# Side-chain changes in a nanobody directed at a bacterial YCII-related protein

The site on this bacterial YCII-related domain-containing protein poses a problem of mixed chemistry. Its helices, strands and loops bring together hydrophobic side chains, charged groups and polar backbone. A binder must cover nonpolar surface while compensating any polar group that it cuts off from water.

Target sequence: MQYLLLIYRNEADLAHANPEERKKISAEYGAYTQSIIQSGHFKAGDGLQPTSTATTVRVRDGKMLTTDGPFAETREQLAGYYLVDAKDLDTALGLAARIPGAKTGSIEVRPVMIYDN

Starting nanobody (VHH) sequence: AVQLQASGGGFVQPGGSLRLSCAASGFTVSDYFMNWFRQAPGKEREFVSEISGGEGVTYYADSVKGRFTISRDNSKNTVYLQMNSLRAEDTATYYCAKEKDNSIMGPIEYYWGQGTQVTVSS

Predicted complex (target, then binder):
Amino acid sequence: MQYLLLIYRNEADLAHANPEERKKISAEYGAYTQSIIQSGHFKAGDGLQPTSTATTVRVRDGKMLTTDGPFAETREQLAGYYLVDAKDLDTALGLAARIPGAKTGSIEVRPVMIYDN
Amino acid sequence: AVQLQASGGGFVQPGGSLRLSCAASGFTVSDYFMNWFRQAPGKEREFVSEISGGEGVTYYADSVKGRFTISRDNSKNTVYLQMNSLRAEDTATYYCAKEKDNSIMGPIEYYWGQGTQVTVSS
């Protein structure tokens, strides 16, 4: 069963981390990613660029409408994701809890739709 | 394409001042961490100063704290390093750098500008 682990954090808090701290957190993400690859849970994952680079697209009456930024202002912003293969929700929650960002932000665990195949 | 053009280096006596400029193109400087590094002959490149995207939070290496000020002008897409009370040990090639992205889910990597030489000698 696949789960999407959505990593949310306050972008302003990143600005207050000193460069040495940011390198340490980057290394923790590298180690985490390698550990879930080795355990066979990893399917995909990546970090996202700042919300200032986002564009929101809507289609209304056949017309494409675009606005700069994410569609909502929030306290924590989507910063990255993992797609994992886990046997159940408890396993997925355990994987999410080990994400470095879980300590300072939030990890949303969302089951991916099951397809008949 | 990301481009960084550093300028403003030169020869200066101890106690003097210089202002370095880093004109950027291909991205918006206020979206990213922007850095100054320096490298003296025979030494490794070392961190000097950083300014964050957004609010513009600044950090300095201990060796330059209180003497150097990083800033930016968003209308000119340019980052500055004001260097005051210069010392002989500040002699180095100074590099402007852009963090490749603001994500910490992978290694921190940089786009580098060409260096500008700063020489502090009496």

All structures and binding outcomes here are computed, not measured. Residues are numbered sequentially along each chain, not by an antibody scheme, and every change is in the binder, whose three binding loops are CDR1, CDR2 and CDR3. Each mutant is made from the running best and compared with it. Initially that is the starting design, which cannot be placed reliably on the target, so its contacts are unknown.

(1) M105Y replaces a flexible CDR3 methionine with a larger, aromatic tyrosine. The mutant underperforms in silico and is set aside. Its position on the target is also uncertain, so no contact explains the loss.

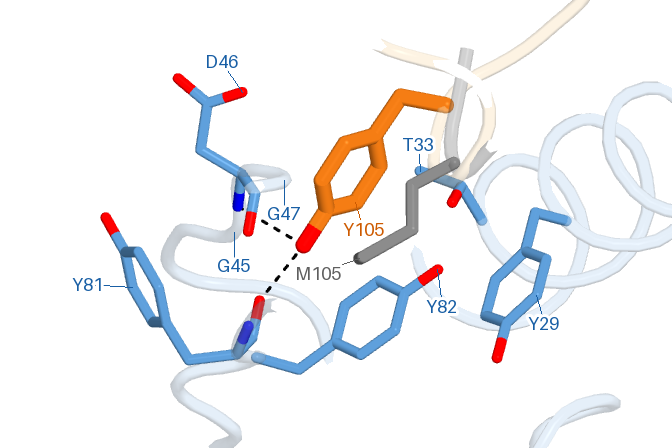
M105Y is shown with target Tyr29, Asp46 and Tyr82, with the old side chain gray, the new one orange and target residues blue. The close-ups each come from a single predicted structure, whose polar contacts are dashed; a bond that most other predictions lack is treated as absent in the text.

(2) V57T in CDR2 accompanies S103N, M105L and G106F in CDR3, the last putting a ring where there was no side chain. This combination is expected to be a weaker binder. No clear binding mode emerges, and the four effects cannot be separated.

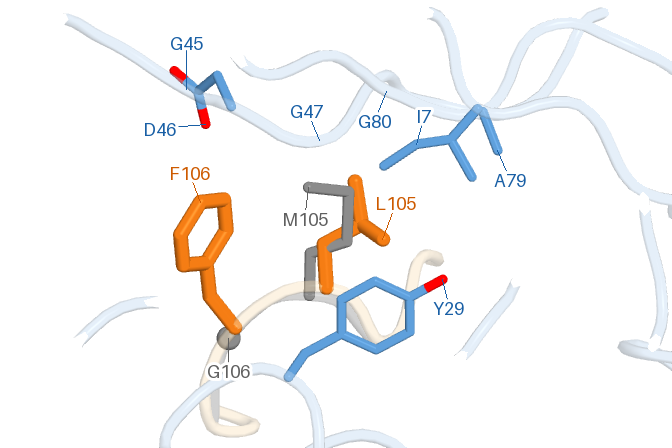
M105L and G106F are shown with target Ile7, Tyr29, Asp46 and Ala79.

(3) D31R reverses a charge in CDR1, while I104N, G106S and P107M add polar groups to CDR3 and remove its proline. In silico, the mutant underperforms the running best. Replacing both glycine and proline may alter the loop's shape, but there is no dependable complex in which to check this.

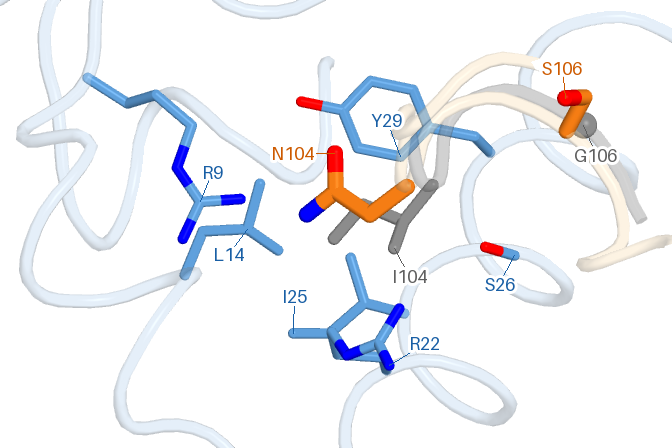
I104N and G106S are shown with target Arg9, Arg22, Ile25 and Ser26.

(4) F33W enlarges an aromatic side chain in CDR1 from one ring to two. A weaker binder is expected. The indole may be too bulky, although the placement remains too uncertain to identify a clash.

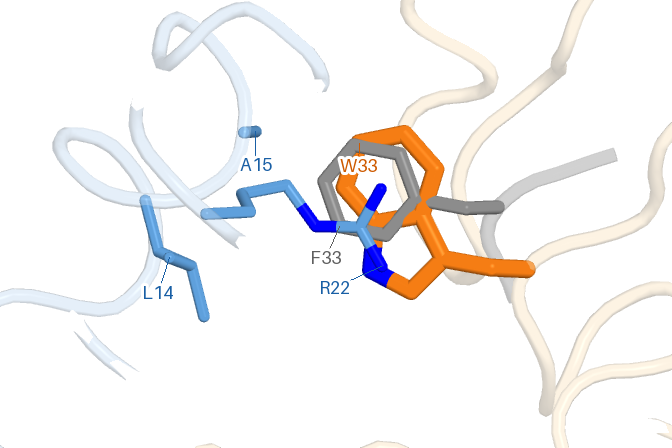
F33W is shown with target Leu14, Ala15 and Arg22.

(5) F33Y adds a hydroxyl to the same CDR1 ring. The mutant performs about as well as the running best in silico, and Phe33 is retained. Its interface is unresolved, but the result suggests that the hydroxyl is tolerated without adding anything useful.

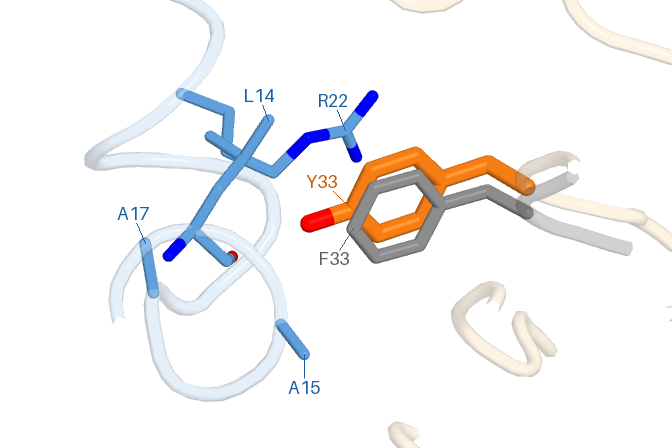
F33Y is shown with target Leu14, Ala15, Ala17 and Arg22.

(6) S52T keeps a hydroxyl in CDR2 and adds a methyl group beside it. The change underperforms in silico. Branching near the backbone may crowd this position, though no reliable contacts are available to support that reading.

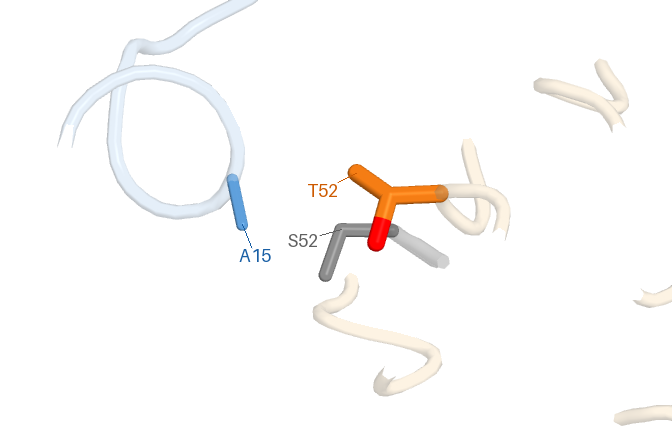
S52T is shown with target Ala15.

(7) K100D, N102A, M105I and G106F reverse a charge in CDR3 and make the middle of the loop more hydrophobic. Predicted binding is essentially unchanged, and the starting design remains the running best. This mutant does adopt a defined position: binder Ile105 and Phe106 lie against target Gly45 and Asp46, with Ile105 also reaching target Tyr82. The Phe106 backbone hydrogen-bonds to target Ser26, while binder Asp100 and Ala102 find no consistent partner. A defined set of contacts thus need not bring a predicted gain.

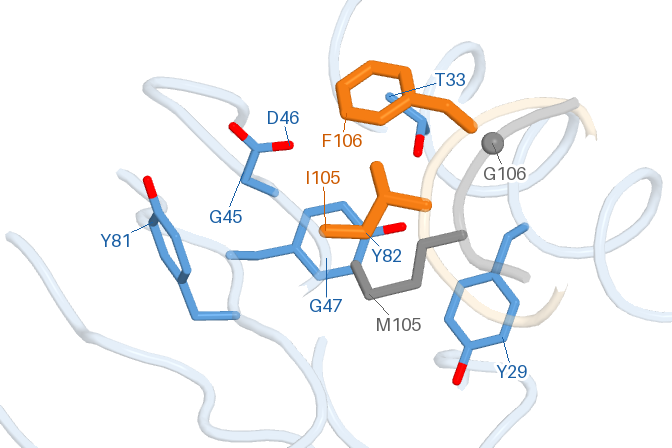
M105I and G106F are shown with target Gly45, Asp46 and Tyr82.

(8) D31N in CDR1 and E55G in CDR2 remove two negative charges, while V57I in CDR2 and G106L in CDR3 add aliphatic bulk. The mutant is expected to be a weaker binder. With its orientation unsettled, the cause cannot be traced.

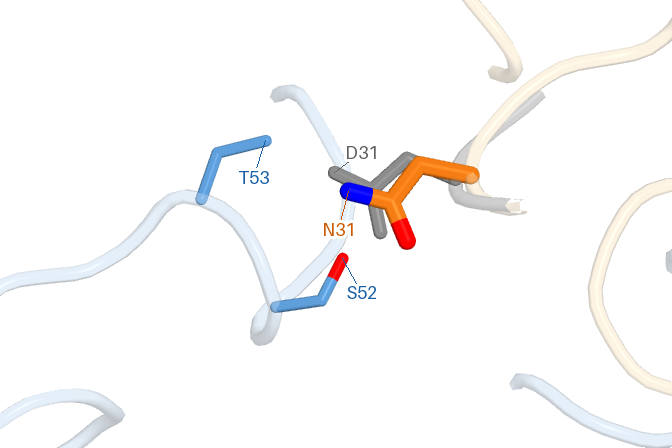
D31N is shown with target Ser52 and Thr53.

(9) Y32V exchanges a CDR1 tyrosine for a small, branched valine. The mutant comes out about level in silico and is not carried forward. Its contacts are unknown, but the ring appears to contribute little in this background.

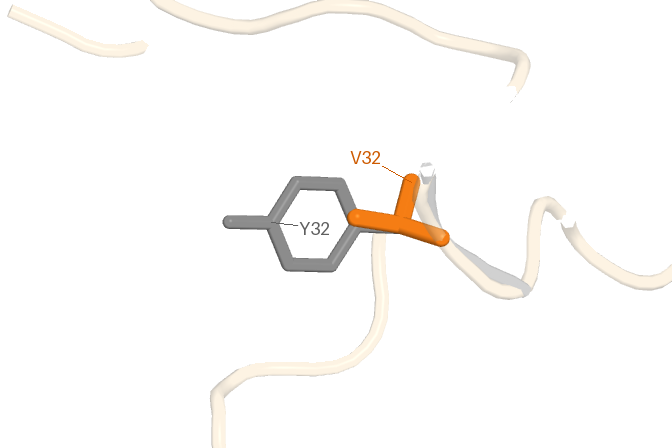
Y32V is shown with the old binder overlaid on the new pose and no target residue near enough to draw.

(10) S30R adds a positive charge to CDR1, and N102P, S103L and M105I make CDR3 stiffer and less polar. Together they underperform in silico. The model offers no trustworthy interface to explain why.

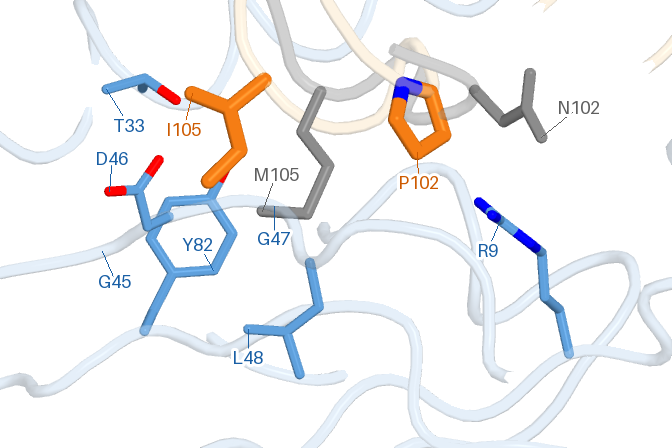
M105I and N102P are shown with target Arg9, Gly47, Leu48 and Tyr82.

(11) F33L replaces the CDR1 phenyl ring with an aliphatic side chain. The result is expected to be a weaker binder, again without a settled position. Since tryptophan also loses ground and tyrosine is neutral, position 33 seems to prefer a single aromatic ring.

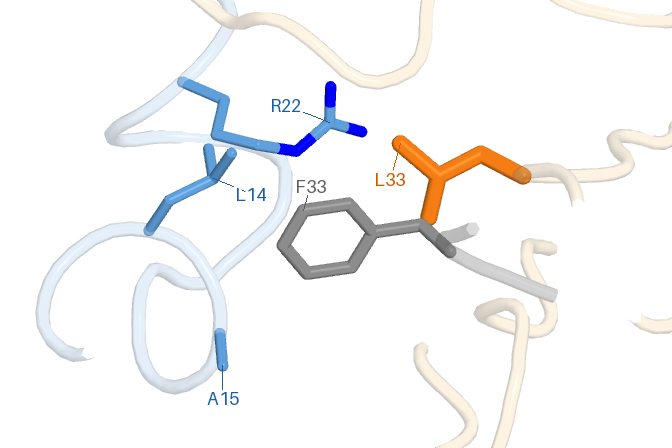
F33L is shown with target Leu14, Ala15 and Arg22.

(12) I104D replaces a hydrophobic CDR3 isoleucine with a short, negatively charged aspartate. The mutant outperforms the starting design in silico by a wide margin and becomes the running best. The complex is now well defined, with binder Asp104 forming a salt bridge to target Arg9. It also rests against target Leu14, Arg22 and Ile25, and its backbone hydrogen-bonds to that of target Ser26. Pairing with the arginine probably anchors the loop in a way that isoleucine cannot. The neutral asparagine in mutant 3 brings no such gain, although other changes cloud that comparison.

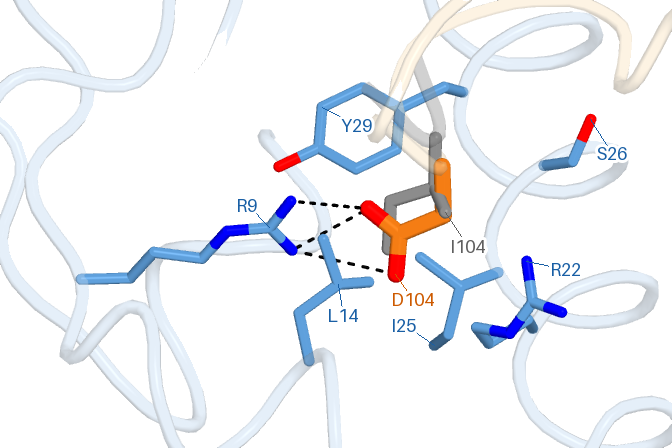
I104D is shown with target Arg9, Leu14, Arg22, Ile25 and Ser26.

(13) G53W and V57T in CDR2 join S103N and M105I in CDR3. Beforehand, binder Gly53 has no consistent partner, Val57 meets target Ala15 and His16, and Ser103 only grazes target Leu14, Gly47 and Leu48. Binder Met105 lies among target Ile7, Arg9, Tyr29, Gly47 and Ala79. The mutant is expected to be a stronger binder, and all four changes are carried forward. Trp53 now covers target Glu11, Ala15 and Pro50, and Asn103 hydrogen-bonds to target Arg9 and the backbone of Leu48 and Ala79. Thr57 keeps target His16, and Ile105 keeps all of methionine's partners except Arg9. Elsewhere, binder Ser52 trades packing against target Ala15 for a hydrogen bond to its backbone, and Asp104 loses its links to target Leu14 and Ser26. The added tryptophan surface and amide bonds are plausible sources of the gain, but neither is isolated here.

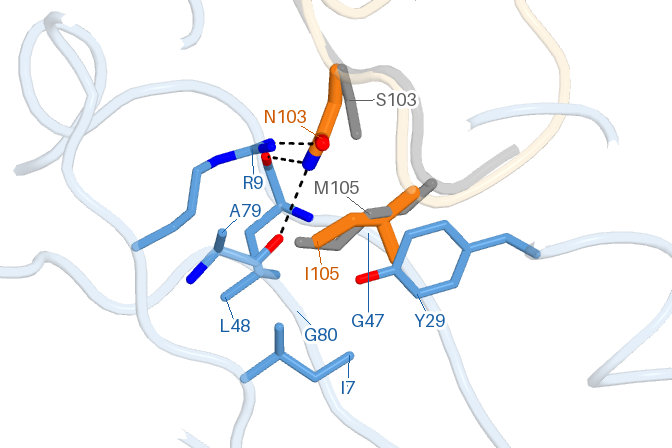
M105I and S103N are shown with target Ile7, Arg9, Tyr29, Leu48 and Ala79.

(14) N103L substitutes leucine for the asparagine that bonds to target Arg9 and the backbone of Leu48 and Ala79. The mutant underperforms sharply in silico. Leu103 rests against target Gln49 and makes none of those bonds. Binder Asp101 also loses its hydrogen bond to Gln49, and Asp104 exchanges contact with target Ile25 for Leu14. Because leucine resembles asparagine in shape, the missing polar group is the likely cause.

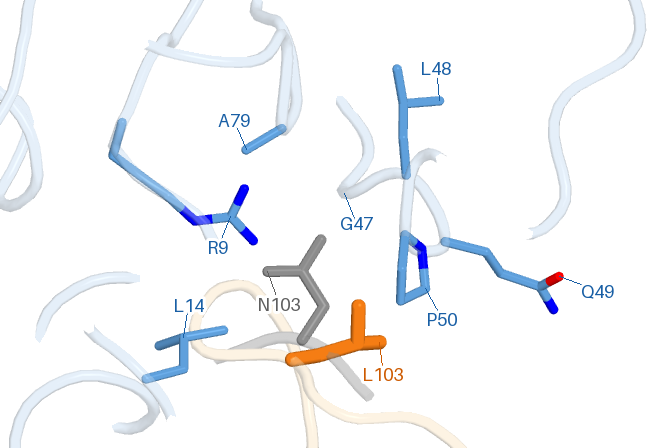
N103L is shown with target Arg9, Leu48, Gln49 and Ala79.

(15) N103I puts a β-branched isoleucine in place of the same hydrogen-bonding asparagine. A much weaker binder is expected, so Asn103 stays. Ile103 makes only glancing contact with target Leu14, Arg22 and Leu48. Binder Asp104 again trades target Ile25 for Leu14, Ile105 loses target Gly47, and a new hydrogen bond from binder Tyr110 to target Lys23 does not compensate. Both aliphatic replacements suggest that this part of the target needs a polar partner.

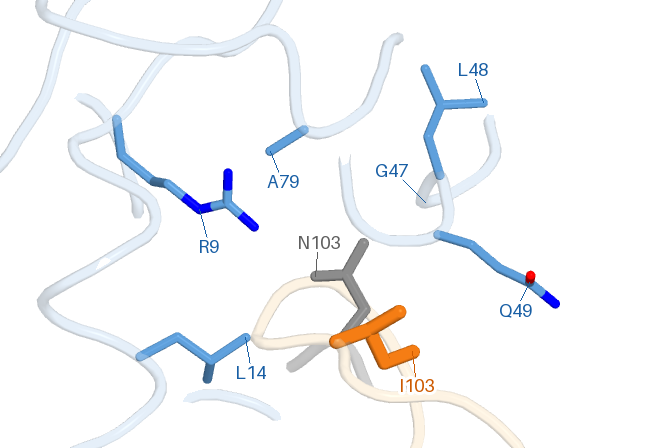
N103I is shown with target Arg9, Leu14, Leu48 and Ala79.

(16) F33N, S52D, E99I and K100V span all three loops. In the running best, Phe33 lies against target Leu14 and Arg22, Ser52 bonds to the backbone of target Ala15, Glu99 forms a salt bridge with target Arg22, and Lys100 brushes target Gln49. The mutant underperforms heavily in silico and is discarded. It can no longer be placed reliably on the target. Removing both a ring and a countercharge from Arg22 is a plausible cause, though the other changes may contribute.

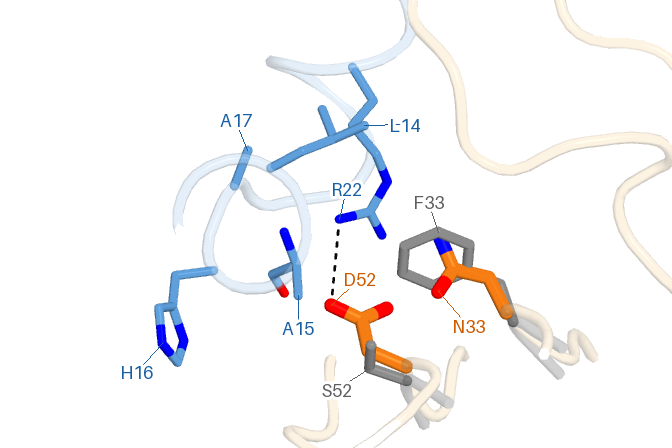
F33N and S52D are shown with target Leu14, Ala15, His16 and Arg22.

(17) D31N and Y32F in CDR1 accompany Y59H in CDR2 and N103Q in CDR3. Binder Asp31 has no lasting contact, and Tyr32 only skims target Gln49. Tyr59 lies along target His16 through Pro19 and bonds to the His16 backbone, while Asn103 bonds to target Arg9, Leu48 and Ala79. The mutant outperforms the running best in silico and takes its place. Gln103 preserves the bonds to target Arg9 and the Leu48 backbone, loses the one to Ala79, and adds packing against Leu48. His59 touches only target Asn18 and Pro19, and neither Asn31 nor Phe32 engages the target consistently. The longer amide may fit better, but the contacts do not clearly explain the gain.

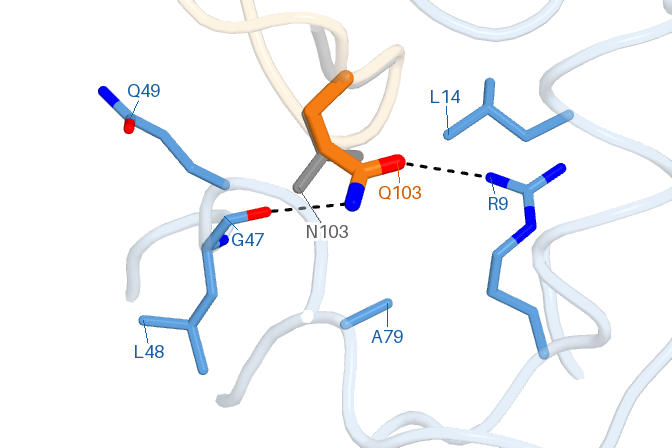
N103Q is shown with target Arg9, Leu48, Gln49 and Ala79.

(18) P107L places leucine at a CDR3 proline that is in marginal contact with target Ser26. The mutant is expected to be a far weaker binder, and proline is retained. Leu107 touches Ser26 just as lightly, so direct contacts do not account for the drop. Proline restricts the backbone and may hold the neighboring loop residues in their binding conformation.

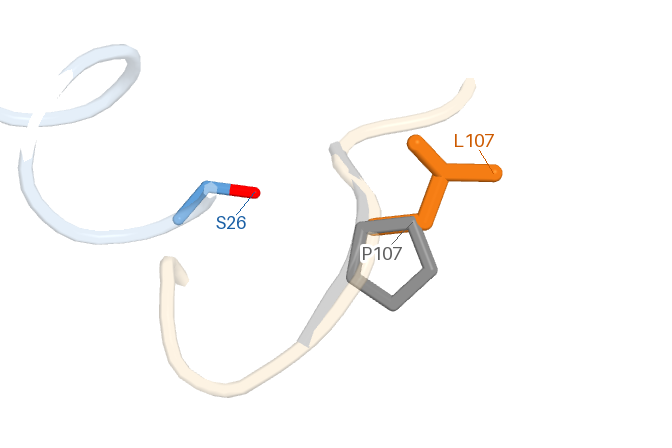
P107L is shown with target Ser26.

(19) H59Y restores the CDR2 tyrosine, alongside N102S, I105L and I108L in CDR3. Beforehand, His59 meets target Asn18 and Pro19, and Asn102 meets target Pro50. Ile105 sits among target Ile7, Tyr29, Gly47 and Ala79, and Ile108 lies along target Arg22, Lys23 and Ser26. The combination underperforms in silico and is not kept. Tyr59 regains its earlier contacts, Ser102 and Leu105 keep the same partners, and binder Asn31 and Phe32 now reach target Thr53 and Gln49, respectively. Leu108, however, retains only target Lys23. Looser packing on that helix may outweigh the added contacts, although no single change can be blamed.

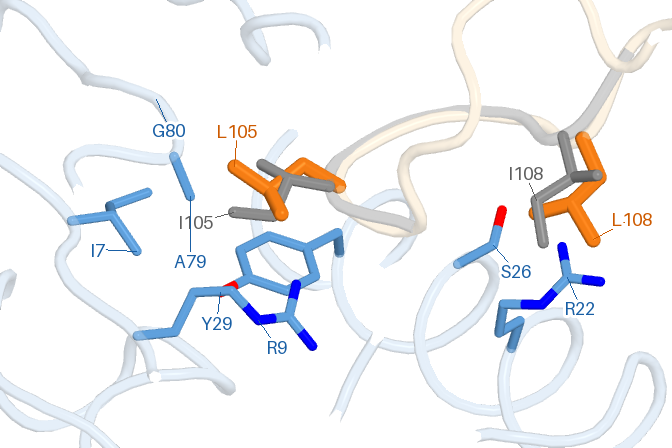
I105L and I108L are shown with target Ile7, Arg22, Ser26, Tyr29 and Ala79.

The best design overall is mutant 17, which differs from the start by D31N, Y32F, G53W, V57T, Y59H, S103Q, I104D and M105I. Its interface is modelled with confidence, and it is expected to be a far stronger binder than the starting design.

Final sequence: AVQLQASGGGFVQPGGSLRLSCAASGFTVSNFFMNWFRQAPGKEREFVSEISWGEGTTHYADSVKGRFTISRDNSKNTVYLQMNSLRAEDTATYYCAKEKDNQDIGPIEYYWGQGTQVTVSS

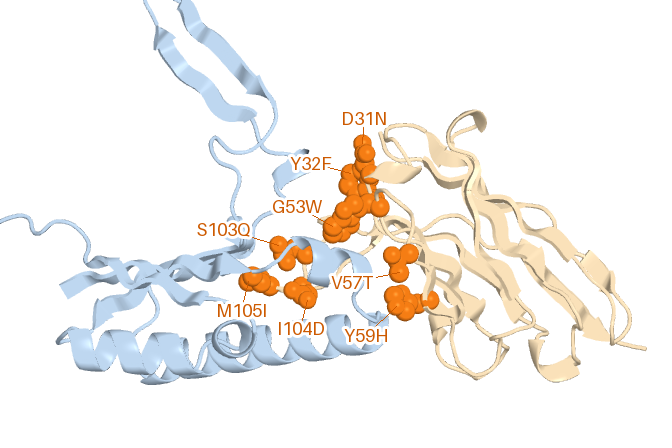
The final complex is shown with the target pale blue, the binder pale orange and side chains that differ from the start as orange spheres.

Against this target, the predictions favor a CDR3 that presents an amide, an acid and a hydrophobic side chain in succession. Binder Asp104, paired with target Arg9, has the clearest support, because it produces a large predicted gain on its own. Position 103 suits asparagine or glutamine, either of which bonds to target Arg9 and the Leu48 backbone. Binder Ile105 covers target Ile7, Tyr29, Gly47 and Ala79, though its advantage over methionine or leucine is not isolated. Farther along the loop, the favored design keeps the Gly106 backbone bonded to target Ser26, Pro107 as a probable brace, and Ile108 against the target helix.

Around this core, the predictions favor enclosing target Arg22 with binder Glu50, Glu99 and a single aromatic ring at position 33. Binder Ser52 supplies a small hydrogen-bonding group for the backbone of target Ala15, and Trp53 offers a broad surface to target Leu14, Ala15 and Pro50. Binder Phe47 and His59 meet target Pro19, while binder Asp101 bonds to target Gln49. The changes to avoid are aliphatic side chains at 103 or 104, leucine in place of Pro107 and, less certainly, removal of the partners of target Arg22.